# A nanobody against a bacterial UPF0033 domain-containing protein

Target sequence: MSESVATLDITREVCPMTYVRTKLRLETLEAGAVLEIILRGSEPLKNVPRSAREEGHEVVSLDAREDGTHRLVLRKQGR

Starting nanobody, numbered sequentially along the chain: QVQLVESGGGLVQAGASLRLSCAASGSISSSSESFFGWYRQAPGKQRELVAAIIAFDDSTNYADSVKGRFTISRDRAKNMVYLQMNSLKPEDTAVYYCNFFEVVRGVPRPSWGQGTQVTVSS

Co-folded model of the target and the binder:
Amino acid sequence: MSESVATLDITREVCPMTYVRTKLRLETLEAGAVLEIILRGSEPLKNVPRSAREEGHEVVSLDAREDGTHRLVLRKQGR
Amino acid sequence: QVQLVESGGGLVQAGASLRLSCAASGSISSSSESFFGWYRQAPGKQRELVAAIIAFDDSTNYADSVKGRFTISRDRAKNMVYLQMNSLKPEDTAVYYCNFFEVVRGVPRPSWGQGTQVTVSS
Repeated sequence: MSESVATLDITREVCPMTYVRTKLRLETLEAGAVLEIILRGSEPLKNVPRSAREEGHEVVSLDAREDGTHRLVLRKQGR
Repeated sequence: QVQLVESGGGLVQAGASLRLSCAASGSISSSSESFFGWYRQAPGKQRELVAAIIAFDDSTNYADSVKGRFTISRDRAKNMVYLQMNSLKPEDTAVYYCNFFEVVRGVPRPSWGQGTQVTVSS
């Protein structure tokens, strides 16, 4: 059940900015909210899901898209 | 390792202004994936991000409840981070924490100050 679905496109971000942008977007969301993130490149694909998990968030899915980007879906951890 | 010390909290009346300061020390890299942030926590509530400034390019983010009233800024030479709080309201009453957040090789590394109390009377 999606009460709040937000989106973030970081395909134009370069390291080191990709998880920081994700973190700041997550900070605006309530626990249980879903954040859809569009990613490009091997570094964000490795680092963003890993950092999200380290901070206790759920990686719901990560799917390749035809345009060379990926769709990452996170659920913000509740208490 | 980064140490953070807040100052500038106090008791003020609604409509007043306060400026919080955060002195940062230790190993701070401007090239890393990082931000300085001000968080606040009111009694019985979750800690919330109020304002952030990204260390790389000084871009800023604000909670909707403070937009137009609060301004985050920094002095890179002095390693100071500031929160200018204008038009204070009773609902701004909270302990305010300075935060430095960085990602090093994919590992989140937050650092927190001890907090400073801001009380806004009606």

All structures and binding changes described here were predicted by computer rather than measured.

## F56K/V107R

For the F56K/V107R variant, the predicted strength of binding grew. In CDR3, V107 had made no lasting contact, whereas R107 formed a salt bridge with target E54 and lay against the like-charged R50. In CDR2, K56 gave up the phenylalanine's contact with target M17. The new ion pair was the likelier source of the gain, though neither mutation was tested alone. This variant became the incumbent, the best design so far.

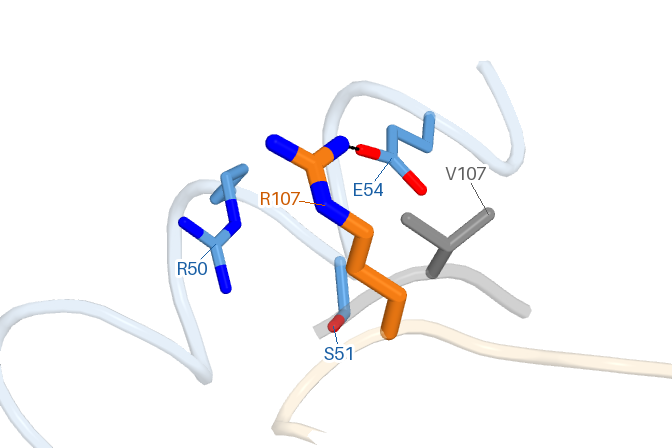
V107R beside target R50, S51 and E54, with the old side chain gray, the new one orange and target residues blue. In every panel, a dashed line is a polar contact in that particular model; the text counts only contacts that most of the models share.

## S34R/R107I

With S34R/R107I, predicted binding was greatly diminished. CDR1 position 34 only grazed target V20, whether serine or arginine. Isoleucine at 107 hardly reached target E54 and could not pair with its charge, which probably accounted for much of the loss.

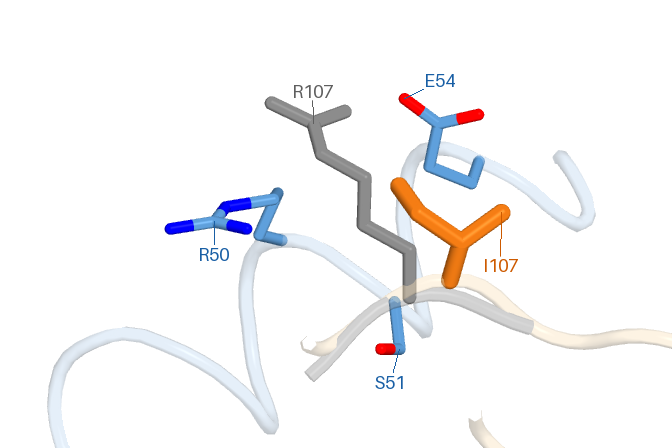
R107I beside target R50, S51 and E54.

## F35I/N61I

The binding outlook for F35I/N61I was strongly negative. In CDR1, F35 had rested against target K23 and L24; isoleucine touched V20 and L24 instead. I61 made fuller contact with target L24 than asparagine had, but binder F101 lost target V20 and E55. The added hydrophobic contact apparently could not make up for these losses.

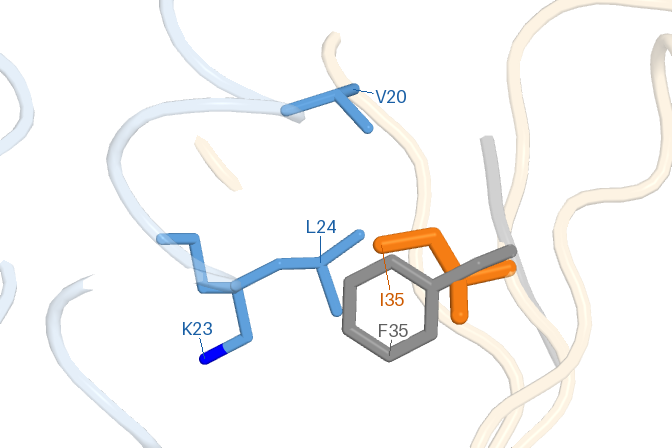
F35I beside target V20, K23 and L24.

## F101A

Carrying F101A, the binder was predicted to interact far more weakly than the incumbent. The CDR3 phenylalanine had spanned target Y19, V20, K23 and E55, and with alanine the model could not place the binder reliably. A methyl group presumably left too much of that helical surface uncovered.

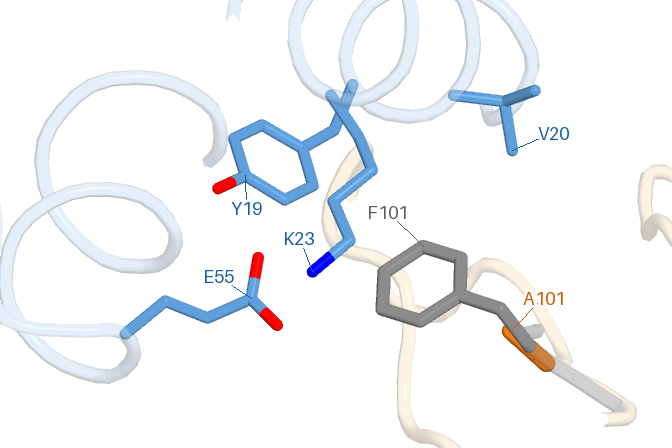
F101A laid onto the incumbent's pose, beside target Y19, V20, K23 and E55.

## E33K

Given E33K, the model expected diminished binding. The CDR1 glutamate had lain against target P16 and M17, whereas lysine reached C15 and formed a salt bridge with E43. The binder shifted: its F35 moved from target K23 and L24 to P16 and Y19, and its Y39 gained contact with K23 but lost a hydrogen bond to E27. The new ion pair seemed not to repay that rearrangement.

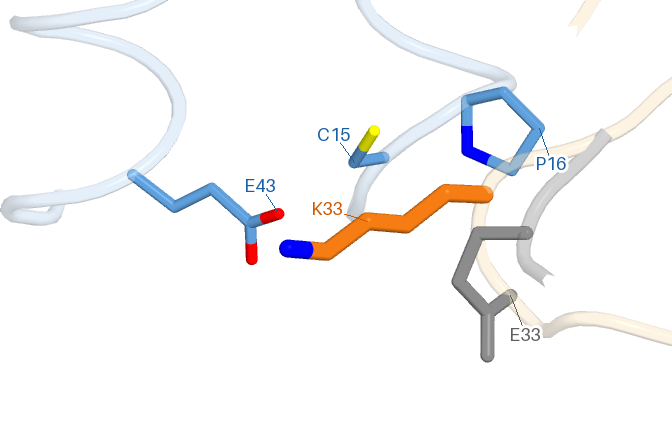
E33K beside target C15, P16 and E43, with the old binder laid onto the new pose.

## E33K/I54V

For E33K/I54V, the computed strength of binding shrank. K33 again touched target C15, and CDR2 position 54 traded target M17 and L24 for P16. The shifted pose displaced binder F35 and broke the Y39 hydrogen bond as before, and brought binder E48 near the like-charged target E27. Since E33K alone had also caused a shift, valine's share was unclear.

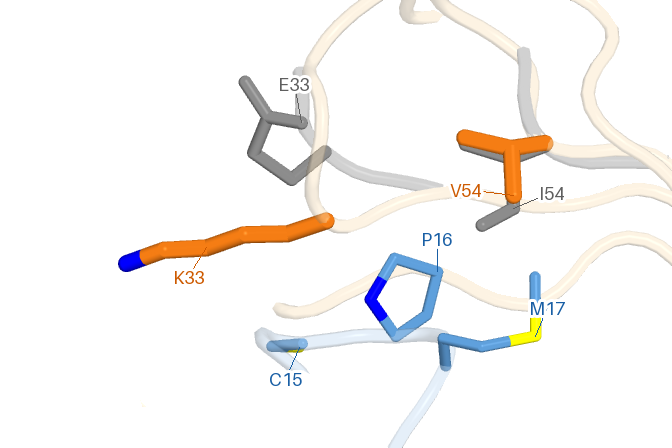
E33K/I54V beside target C15, P16 and M17, with the old binder laid onto the new pose.

## I54R

With I54R, predicted binding fell sharply, and no dependable pose emerged. Isoleucine had sat against the hydrophobic target residues M17 and L24. A long, charged side chain was probably ill suited to that patch, especially with target R21 nearby.

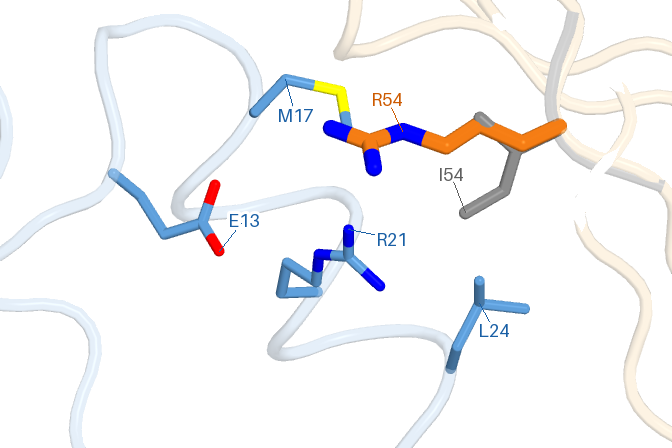
I54R laid onto the incumbent's pose, beside target E13, M17, R21 and L24.

## E33T

The outlook for E33T was strongly negative, and the binder's placement became uncertain. Short, branched threonine may have been unable to cover target P16 and M17 as glutamate had.

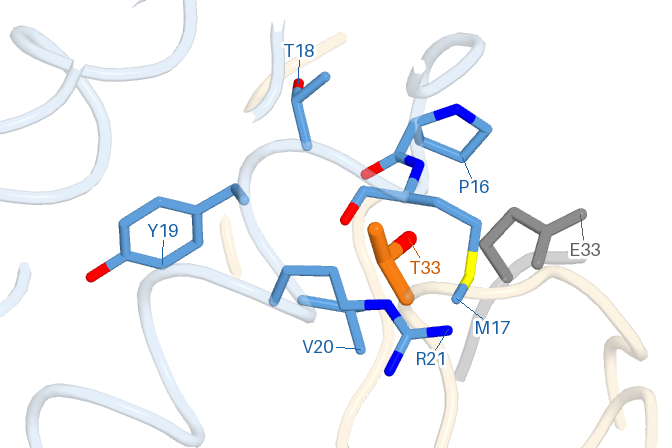
E33T laid onto the incumbent's pose, beside target P16, M17, Y19 and V20.

## A52S

Carrying A52S, the binder formed a much weaker predicted interaction than the incumbent, with no reliable pose. The CDR2 alanine had only brushed target L24, so the contacts did not explain so large an effect. A hydroxyl may have been poorly accommodated beside the leucine.

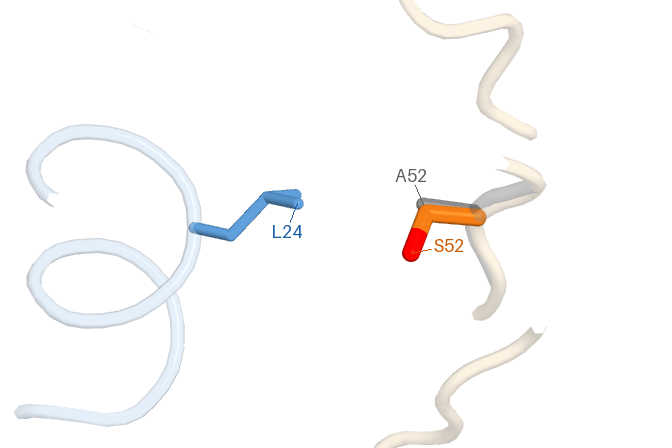
A52S laid onto the incumbent's pose, beside target L24.

## V103L/R107L

Given V103L/R107L, the model expected weaker binding. In CDR3, L103 kept valine's contact with target Y19 but lost P16. L107 still lay against target E54, without the salt bridge or the R50 contact. Either change could have contributed, but the result again suggested that the charge at 107 mattered.

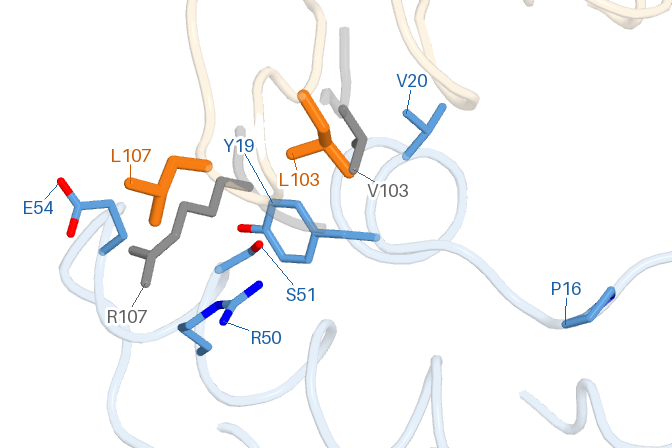
V103L/R107L beside target P16, Y19, R50 and E54.

## E33Y/P110E

For E33Y/P110E, the predicted strength of binding grew. Y33 kept the contacts with target P16 and M17, offering an aromatic face that plausibly suited them better than an acid. In CDR3, P110 had made no steady contact, while E110 formed a salt bridge with target K23, albeit near the like-charged E55. Binder K56 came to touch target M17, F101 lost target E55, and G106 lost its backbone hydrogen bond to target S51. The credit could not be divided, and both mutations passed into the new incumbent.

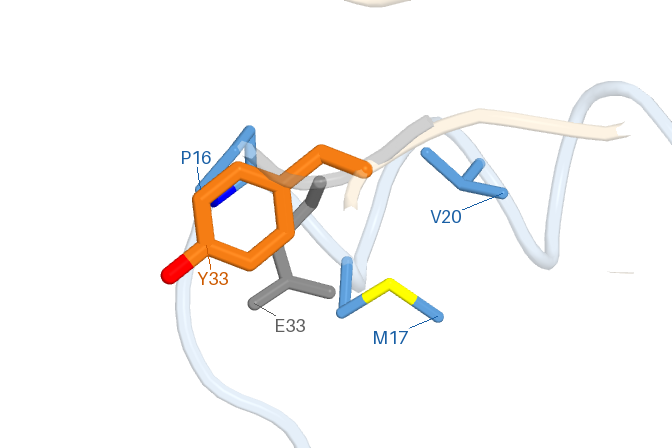
E33Y beside target P16, M17 and V20.

## K56N/F101L

With K56N/F101L, computed binding was greatly diminished. N56 touched target M17 just as lysine had, but L101 retained only target K23, losing Y19 and V20. Binder N61 gained contact with target L24, and R107 loosened against target E54. As with F101A, loss of the ring was the likeliest cause.

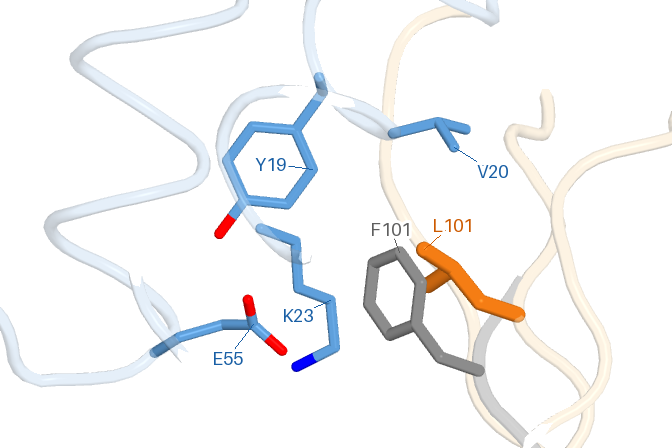
F101L beside target Y19, V20, K23 and E55.

## F35W/P108R

The binding outlook for F35W/P108R was negative. W35 added target V20 to the K23 and L24 contacts. In CDR3, P108 had nestled against target Y19, S51 and E55; arginine hydrogen-bonded to Y19 and formed salt bridges with E54 and E55. Binder A52, I54 and N61 also gained contacts. However, binder Y39 loosened against target E27, F101 lost target V20, and G106 lost its backbone hydrogen bond to target R50. The bulkier residues may have disturbed the existing fit more than their new interactions were worth.

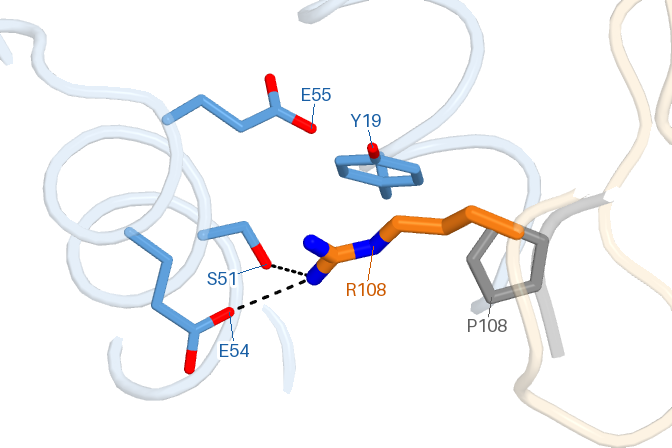
P108R beside target Y19, S51, E54 and E55, with the old binder laid onto the new pose.

## Y33W/S34G

Carrying Y33W/S34G, the binder formed a predicted interaction that roughly matched the incumbent's. Tryptophan covered target P16 and M17 as tyrosine had, and position 34 still only skimmed target V20. Binder K56 left target M17, and binder R47 approached the like-charged target R79. The larger ring offered no evident advantage, and the incumbent stood.

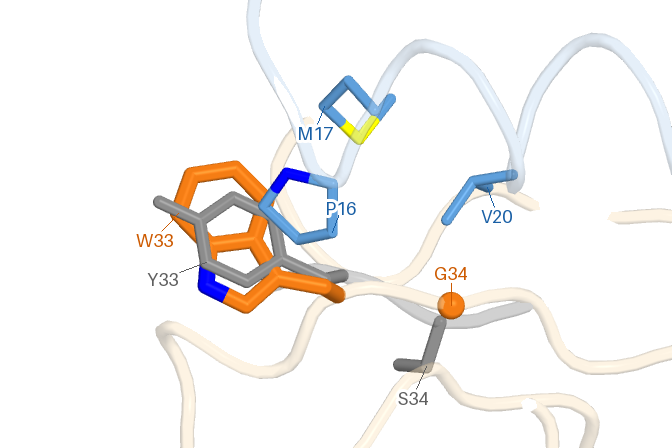
Y33W/S34G beside target P16, M17 and V20.

## F101D/E110Y

Given F101D/E110Y, the model expected far weaker binding and found no trustworthy pose. Aspartate put a charge where the ring had covered target Y19, V20 and K23, while tyrosine removed the acid that had paired with K23. Both changes plausibly hurt.

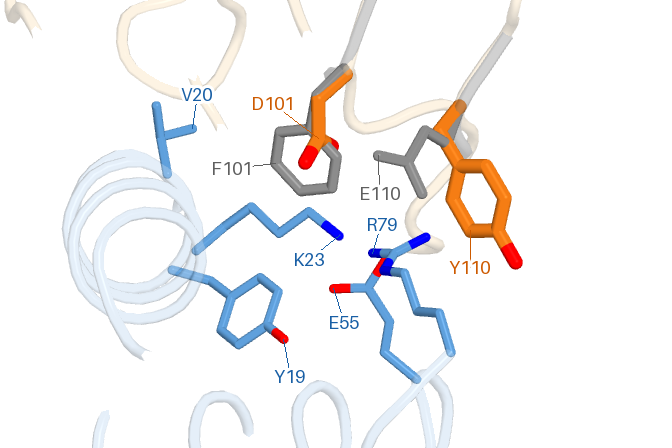
F101D/E110Y laid onto the incumbent's pose, beside target Y19, V20, K23, E55 and R79.

## Y33W/R107Q

For Y33W/R107Q, the predicted strength of binding shrank greatly. W33 preserved the contacts with target P16 and M17, but neutral Q107 scarcely met target E54. Because tryptophan had been tolerated alongside S34G, the lost salt bridge was the more probable cause.

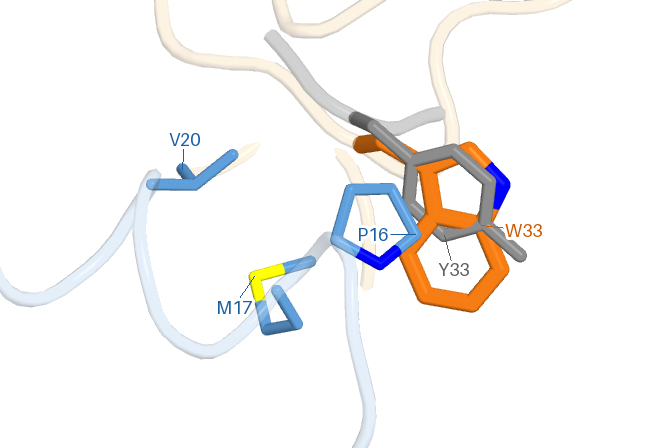
Y33W beside target P16, M17 and V20.

## E102R

With E102R, predicted binding was enhanced. Neither residue at this CDR3 position made steady contact with the target. Binder E110 drew near the like-charged target E27, and R107 lay less closely against target E54 while keeping its salt bridge, so the contacts did not explain the gain. An effect on loop shape or overall charge was possible. This variant became the incumbent.

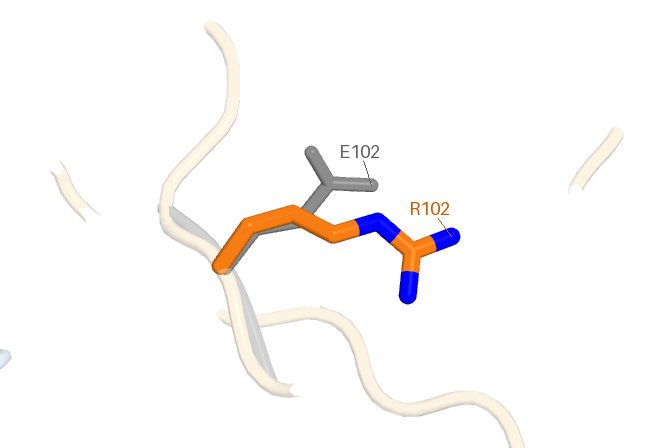
E102R, with no target residue close enough to be drawn.

## F35L

The outlook for F35L was negative. Leucine kept target L24 but lost K23, while binder N61 gained contact with L24 and E110 moved away from target E27. This single mutation suggested that the phenyl ring's reach to the lysine side chain was valuable.

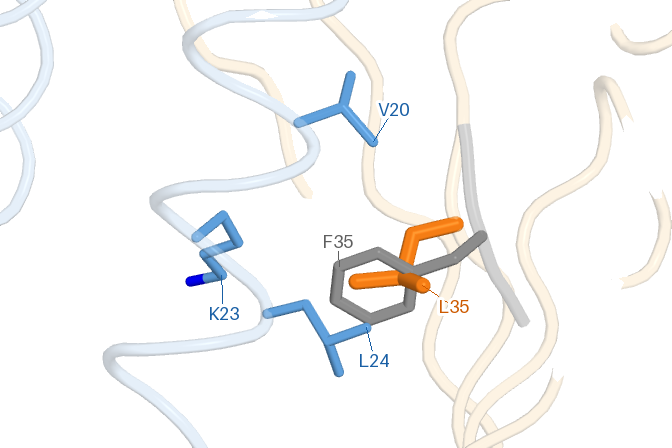
F35L beside target V20, K23 and L24.

## Y33W/S34G

Carrying Y33W/S34G, now alongside R102, the binder about equalled the incumbent in predicted binding. W33 again lay against target P16 and M17, G34 remained at the fringe of target V20, and binder K56 lost target M17. The mutations were not retained.

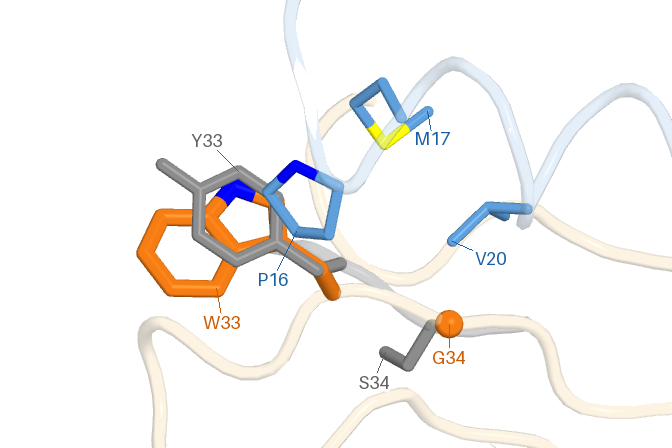
Y33W/S34G beside target P16, M17 and V20.

## The resulting design and the target's preferences

The best design was E33Y/F56K/E102R/V107R/P110E. It had a confidently modelled interface and was predicted to bind far better than the starting nanobody.

Final sequence: QVQLVESGGGLVQAGASLRLSCAASGSISSSSYSFFGWYRQAPGKQRELVAAIIAKDDSTNYADSVKGRFTISRDRAKNMVYLQMNSLKPEDTAVYYCNFFRVVRGRPRESWGQGTQVTVSS

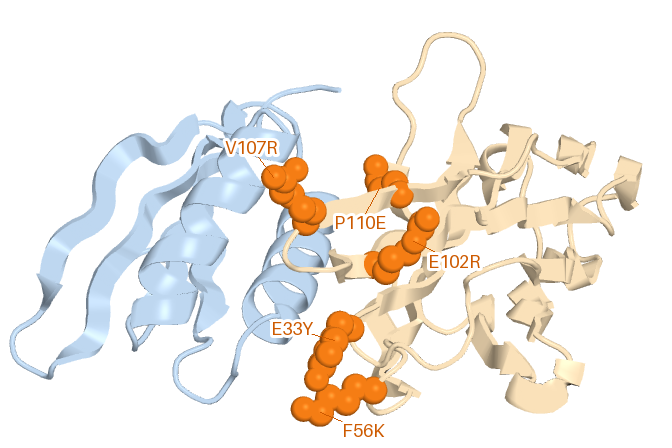
The final complex, with the target pale blue, the binder pale orange and side chains that differ from the start as orange spheres.

The predictions favored aromatic cover for the target helix running from P16 through L24: binder F101 over Y19, V20 and K23, F35 over K23 and L24, and tyrosine or tryptophan at 33 over P16 and M17. Small, nonpolar A52 and hydrophobic I54 suited target L24.

Around this core, they favored binder R107 paired with target E54, and E110 paired with target K23 and, in the final model, R79. Binder Y39 hydrogen-bonded to target E27 and D57 paired with target R21, though neither was mutated. Arginine was preferred to glutamate at binder position 102 despite making no steady contact.

The predictions disfavored variants that replaced either phenylalanine, removed the charge at 107, or put lysine or threonine at 33, serine at 52 or arginine at 54. They also argued against adding salt bridges at the expense of the existing fit along the target's helices.